Editing a nanobody against a DUF2147 domain-containing protein

The target is a DUF2147 domain-containing protein from Alphaproteobacteria: MGTWLTDGGKSHVKIEPCGDKLCGAIVWLQEPNNEDGSAKLDVNNGDESLRGRPILGLGLLTNFAAKSASKWEGGRIYNPEDGKTYRSKLELVDPDTLKVSGCFLFFCKDQTWTRVQ

The starting nanobody, numbered sequentially rather than by an antibody scheme: QVQLQESGGGLVQAGGSLKLSCTASGLTFGLDFMGWFRQIARKKREFVASINSVFGTINYLDSVKGRFIISRDDAKNTLYLQMNSLKPEDTAVYYCAALKYTVDAKSIEDIKYWGQGTQVTVSS

The two are predicted to dock like this:
Amino acid sequence: MGTWLTDGGKSHVKIEPCGDKLCGAIVWLQEPNNEDGSAKLDVNNGDESLRGRPILGLGLLTNFAAKSASKWEGGRIYNPEDGKTYRSKLELVDPDTLKVSGCFLFFCKDQTWTRVQ
Amino acid sequence: QVQLQESGGGLVQAGGSLKLSCTASGLTFGLDFMGWFRQIARKKREFVASINSVFGTINYLDSVKGRFIISRDDAKNTLYLQMNSLKPEDTAVYYCAALKYTVDAKSIEDIKYWGQGTQVTVSS
Repeated sequence: MGTWLTDGGKSHVKIEPCGDKLCGAIVWLQEPNNEDGSAKLDVNNGDESLRGRPILGLGLLTNFAAKSASKWEGGRIYNPEDGKTYRSKLELVDPDTLKVSGCFLFFCKDQTWTRVQ
Repeated sequence: QVQLQESGGGLVQAGGSLKLSCTASGLTFGLDFMGWFRQIARKKREFVASINSVFGTINYLDSVKGRFIISRDDAKNTLYLQMNSLKPEDTAVYYCAALKYTVDAKSIEDIKYWGQGTQVTVSS
């Protein structure tokens, strides 16, 4: 599927098959370290036992099922900034532009990710 | 468990104002959605207004936008709906609703906590 620059330009997410679904993980960070030089960790996770894991390499996208050549549904996206997992959809708007939705209840917010590779 | 209690309904002439209150009690930590729904006679409940702490947004039904103002006092665990410029078509039973964040909630049927409702009647 490719490697994508997230909205805001802070990371690259590599999206690839995981079984018959799509999954994605962070493969690059613009700022991989905190101001004190330590690696950024998943400190906002609601599960305290997971807070020590690094942001770099973190699985963000899971379970995206193909609905068409350009749309995937039924997925989930984890946001390390608030520690929450959202229901998610992907749409390939054009070959280099990916719309990523996060939803709670009947409300959704969209982000636009751009292809790196 | 969370219990919701509405108050402030009543009879008002068209053009008038009412302020509804909804007090939450019980295990009220983490109510990431609080909102107002209404049921016009013989119709399904419809969304009116909400505060969504997850996205940091306030949403209104288009027909009430600019007339109704939702607000929340976290210290009192109370949600408010200031209803201004009321019209006869605003006549309904108004329900307070709340939900703690869950990834699986998709629709009104997934909203877990509801008040008993308060009647608002707007005479012409």

All structures and binding outcomes here are computed predictions, not laboratory measurements.

Does L99M raise, lower or preserve binding to the target? Prediction: it raises it. In the binder's CDR3, L99 rests against target F104. Methionine keeps that contact and also reaches target L105, as does the binder's A105. A longer, flexible side chain probably fits this hydrophobic patch better. The variant becomes the parent, the design on which further edits are made and judged.

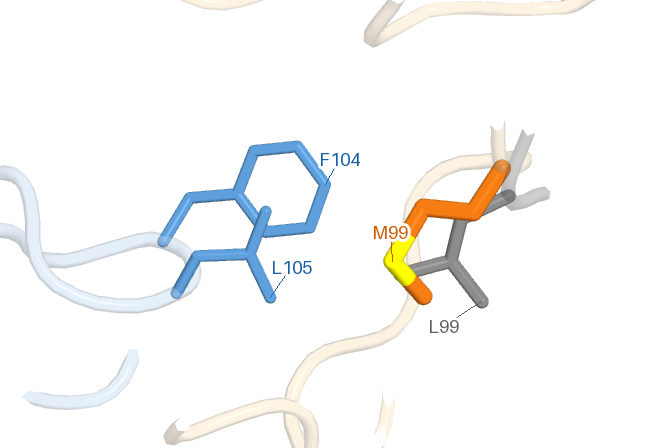
L99M beside target F104 and L105, with the old side chain gray, the new one orange and target residues blue. Only one of the repeated predictions is pictured each time, with dashes for its possible hydrogen bonds; the text follows the consensus of the predictions, so the two can differ.

In what direction, if any, would F33Y+M99H+Y101R move binding? Prediction: sharply downward. In the parent, F33 in CDR1 and M99 and Y101 in CDR3 all touch target F104. The variant cannot be placed reliably, so its contacts are unknown. Adding polarity and charge around a hydrophobic ring is a plausible cause, though no single edit can be blamed. The parent stays.

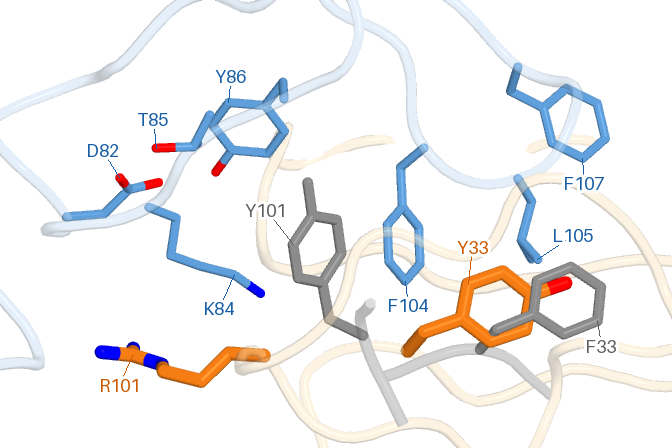
Y101R and F33Y with target K84, Y86, F104, L105 and F107.

If we introduce Y101F, should we expect the binder to improve? Prediction: no, expect no meaningful change. Removing the hydroxyl costs a hydrogen bond to the backbone of target T85, but the ring lies against that residue and still meets target K84, Y86 and F104. Binder A105 loses its packing with target L105. The hydroxyl seems dispensable, and the parent keeps Y101.

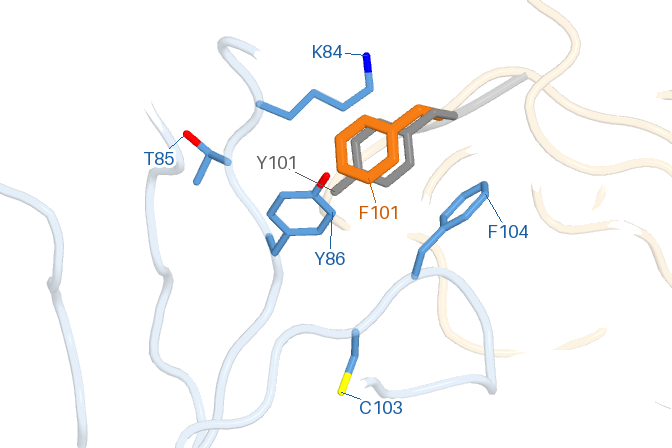
Y101F with target K84, T85, Y86 and F104.

Should A105F+S107F go into the affinity-maturation round? Prediction: no, it seems to undermine binding badly. In the parent's CDR3, A105 hydrogen-bonds through its backbone to target R87 and L105, while S107 only grazes target L105 and F106. The variant docks differently, with its F105 against target C23 and G24 and its F107 against target R53, G57 and L58. The original site may lack room for one or both rings. Neither edit is kept.

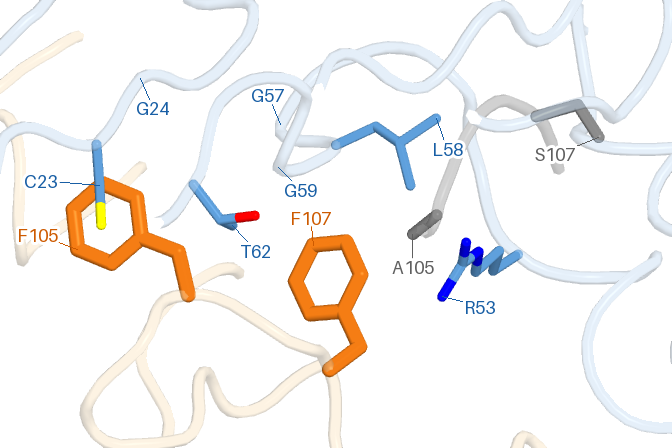
A105F+S107F, with the old binder laid onto the new pose, near target C23, G24, R53, G57 and L58.

Does Y101F+V103T+K106T reduce the binder's affinity? Prediction: no, affinity seems to increase. All three edits lie in CDR3. Threonine at 103 is about the size of valine, but adds a hydrogen bond to the backbone of target T85 while giving up contact with target R76. F101 loses its own bond to that backbone, and T106 touches target R87 as the lysine did. The new hydrogen bond is an appealing explanation, although this variant does not isolate it. All three edits enter the parent.

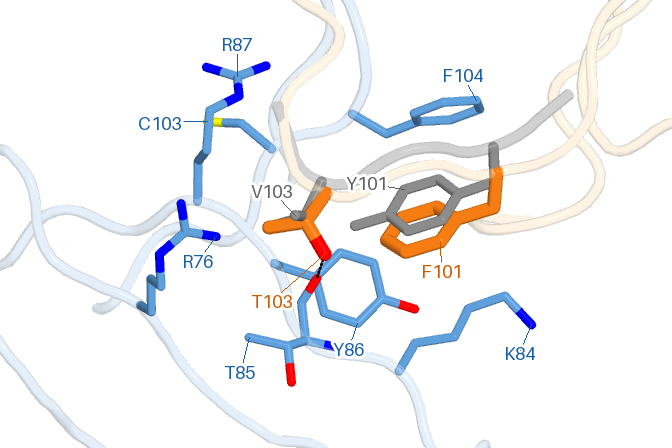
Y101F and V103T with target R76, K84, T85, Y86, R87 and F104.

Is F101I+T103V+S107G expected to be affinity-enhancing or affinity-reducing? Prediction: strongly reducing. Isoleucine at 101 still touches target Y86 and F104 but no longer reaches K84 or T85. Position 103 loses its hydrogen bonds to target T85 and R87, while position 107 remains at the fringe. A new salt bridge from binder D32 to target K84 apparently cannot make up for the looser hold on this strand. The parent stays.

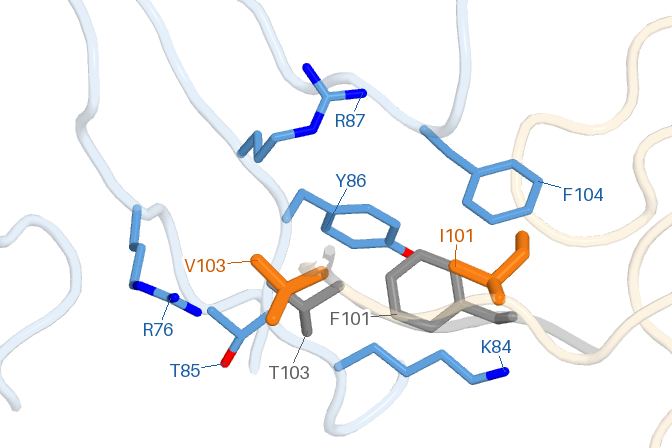
T103V and F101I with target R76, K84, T85, Y86, R87 and F104.

Does T102D raise, lower or preserve binding? Prediction: it preserves it. This CDR3 position only brushes target F104, whether it holds threonine or aspartate, so the added charge probably has little to interact with. The parent keeps T102.

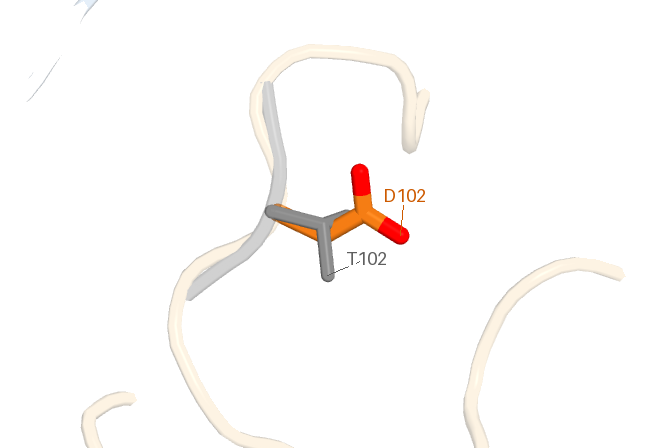
T102D, with no target residue close enough to be drawn.

In what direction, if any, would D104G move binding? Prediction: downward. D104 in the binder's CDR3 forms a salt bridge with target R76, whereas glycine makes no lasting contact. Binder T103 now touches R76, but that seems a poor substitute for a charge pair, and glycine may also loosen the loop. D104 stays.

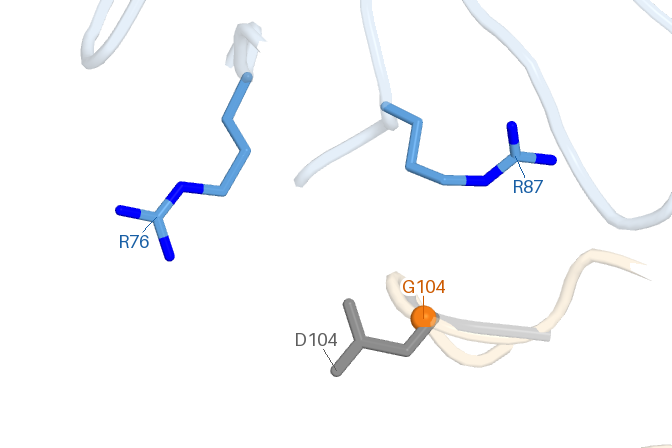
D104G with target R76 and R87.

If we introduce N52W+F101T, should we expect the binder to improve? Prediction: no, expect a steep decline. N52 in CDR2 hardly reaches the target, while tryptophan presses against target Y86 and F104, the same residues that binder V54 now loses. In CDR3, T101 gives up contact with target T85, and binder D32 again pairs with target K84. Crowding by the tryptophan, loss of the ring at 101, or both could be responsible. The parent is unchanged.

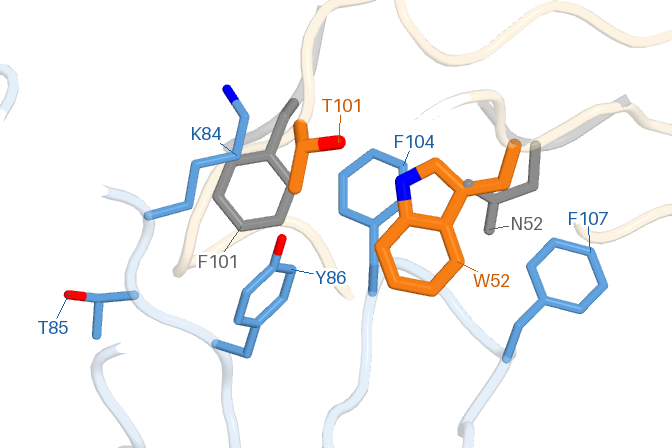
F101T and N52W with target K84, T85, Y86, F104 and F107.

Should F55L go into the affinity-maturation round? Prediction: it is optional, as binding seems unaffected. F55 in CDR2 lies among target Y86, G102, C103, F104, F107, C108 and K109. Leucine lets go of G102 and C103 but keeps the rest, along with a backbone hydrogen bond to K109. A smaller hydrophobic side chain appears sufficient, though the parent retains F55.

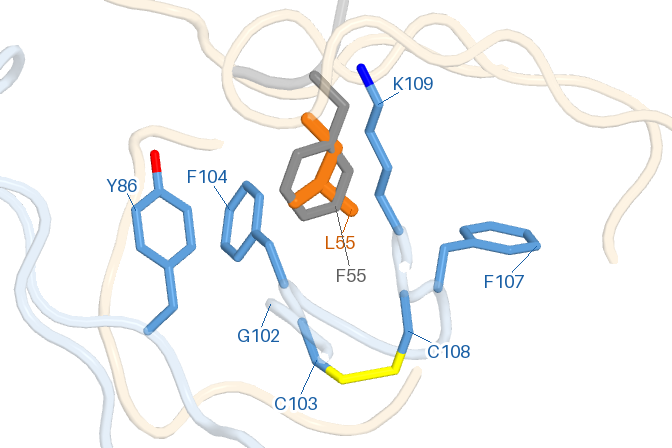
F55L with target Y86, G102, C103, F104, F107, C108 and K109.

Does T103V reduce the binder's affinity? Prediction: yes, affinity seems to decrease. Valine keeps the backbone hydrogen bond to target R87 and lies against target R76, T85, Y86 and R87, but has no hydroxyl to offer the T85 backbone. Binder M99 also loses touch with target F104. This reversal isolates position 103 and suggests that threonine's hydrogen bond contributes to the earlier three-edit gain. T103 stays.

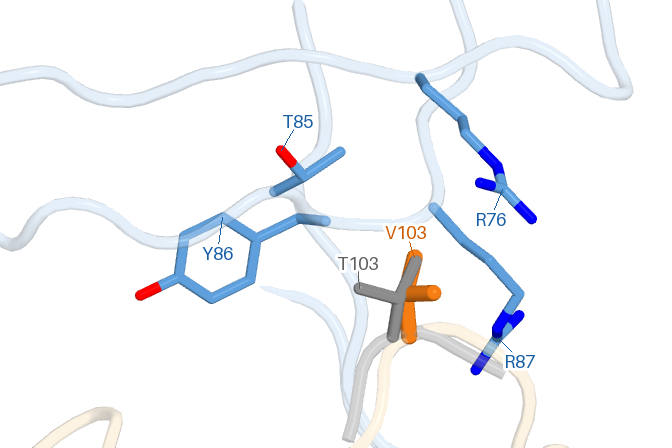
T103V with target R76, T85, Y86 and R87.

Is F29S expected to be affinity-enhancing or affinity-reducing? Prediction: neither. This CDR1 position makes no persistent contact with the target before or after the edit, which probably explains why so large a change in size and polarity goes unnoticed. The parent keeps F29.

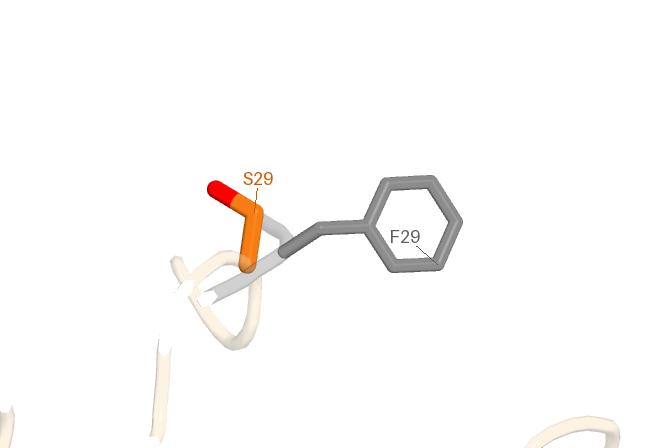
F29S, with no target residue near enough to appear.

Does F55Y+M99Y raise, lower or preserve binding? Prediction: it lowers it greatly. In the parent, F55 nestles against the target's strands and M99 against target F104 and L105. No dependable pose emerges for the variant, so there are no new contacts to explain the loss. Either site might be too tight or too nonpolar for tyrosine. Both edits are dropped.

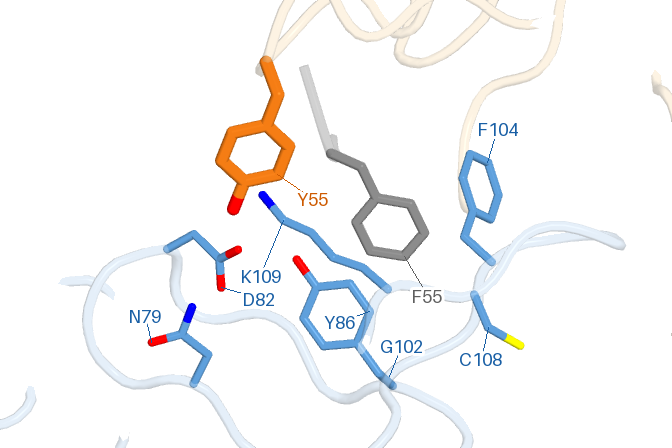
F55Y, with the variant laid onto the parent's pose, near target N79, D82, Y86, F104 and K109.

In what direction, if any, would N52I+T102D move binding? Prediction: upward. Where N52 only skims target F104 and F107, isoleucine settles against F107. D102 remains marginal, and binder V54 loses contact with target F104. Since T102D alone is neutral in the same parent, the new hydrophobic contact at 52 is the likelier cause, though the edits could act together. Both join the parent.

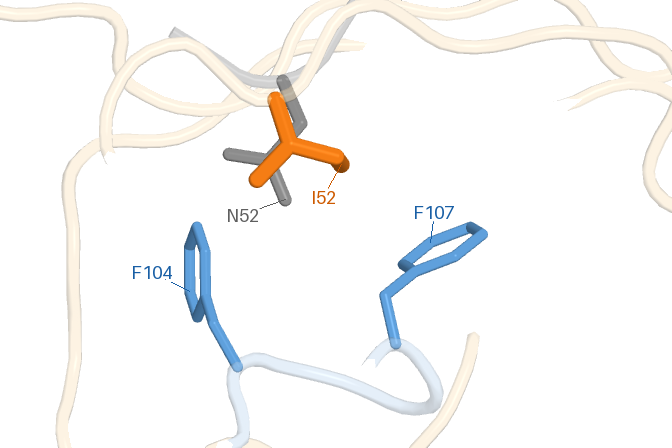
N52I with target F104 and F107.

If we introduce N59M+F101Y+D102L, should we expect the binder to improve? Prediction: no, expect a large decline. In the parent, N59 in CDR2 touches target F107, F101 lies along target K84 to Y86, and D102 sits at the edge. The variant's placement is too uncertain for contacts to explain the result. Tyrosine and phenylalanine at 101 fare alike in an earlier parent, so suspicion leans toward the other edits or the combination. The parent stays.

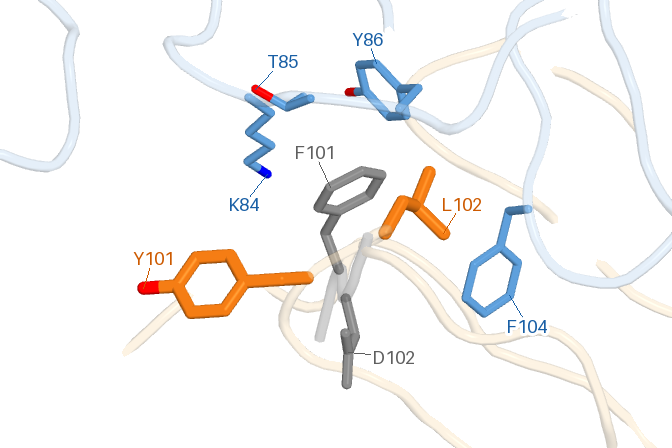
F101Y and D102L with target K84, T85, Y86 and F104.

The best design carries N52I+L99M+Y101F+T102D+V103T+K106T and is predicted to bind far better than the start, with a confidently modelled interface: QVQLQESGGGLVQAGGSLKLSCTASGLTFGLDFMGWFRQIARKKREFVASIISVFGTINYLDSVKGRFIISRDDAKNTLYLQMNSLKPEDTAVYYCAAMKFDTDATSIEDIKYWGQGTQVTVSS

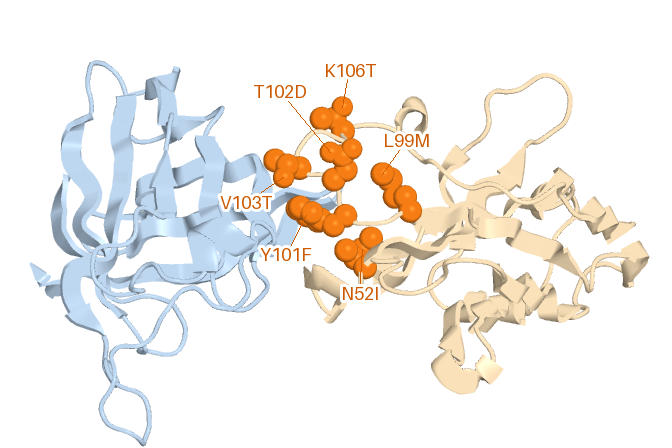
The whole final complex, with the target pale blue, the binder pale orange and the side chains that differ from the start as orange spheres.

The predictions favor a binder that surrounds the target's F104, L105, F106 and F107 with mostly hydrophobic side chains. Binder F33, I52, F55, M99 and I111 do this alongside N59 and framework residues F37 and F47. Methionine is preferred to leucine at 99, either phenylalanine or leucine serves at 55, and isoleucine appears to suit 52.

Along target K84 to R87 and nearby R76, the predictions favor a mix of packing and polar contacts. That means an aromatic ring at binder 101, threonine at 103 to hydrogen-bond with the target backbone, and aspartate at 104 to pair with R76. A small residue at binder 105 probably helps keep its backbone hydrogen bonds within reach.

The clearest things to avoid are removing the hydroxyl at binder 103 or the acidic side chain at 104. Bulky rings at 52, 105 and 107, polar rings at 33, 55 and 99, nonaromatic residues at 101, and N59M with D102L also warrant caution, although their large predicted losses all come from combined edits.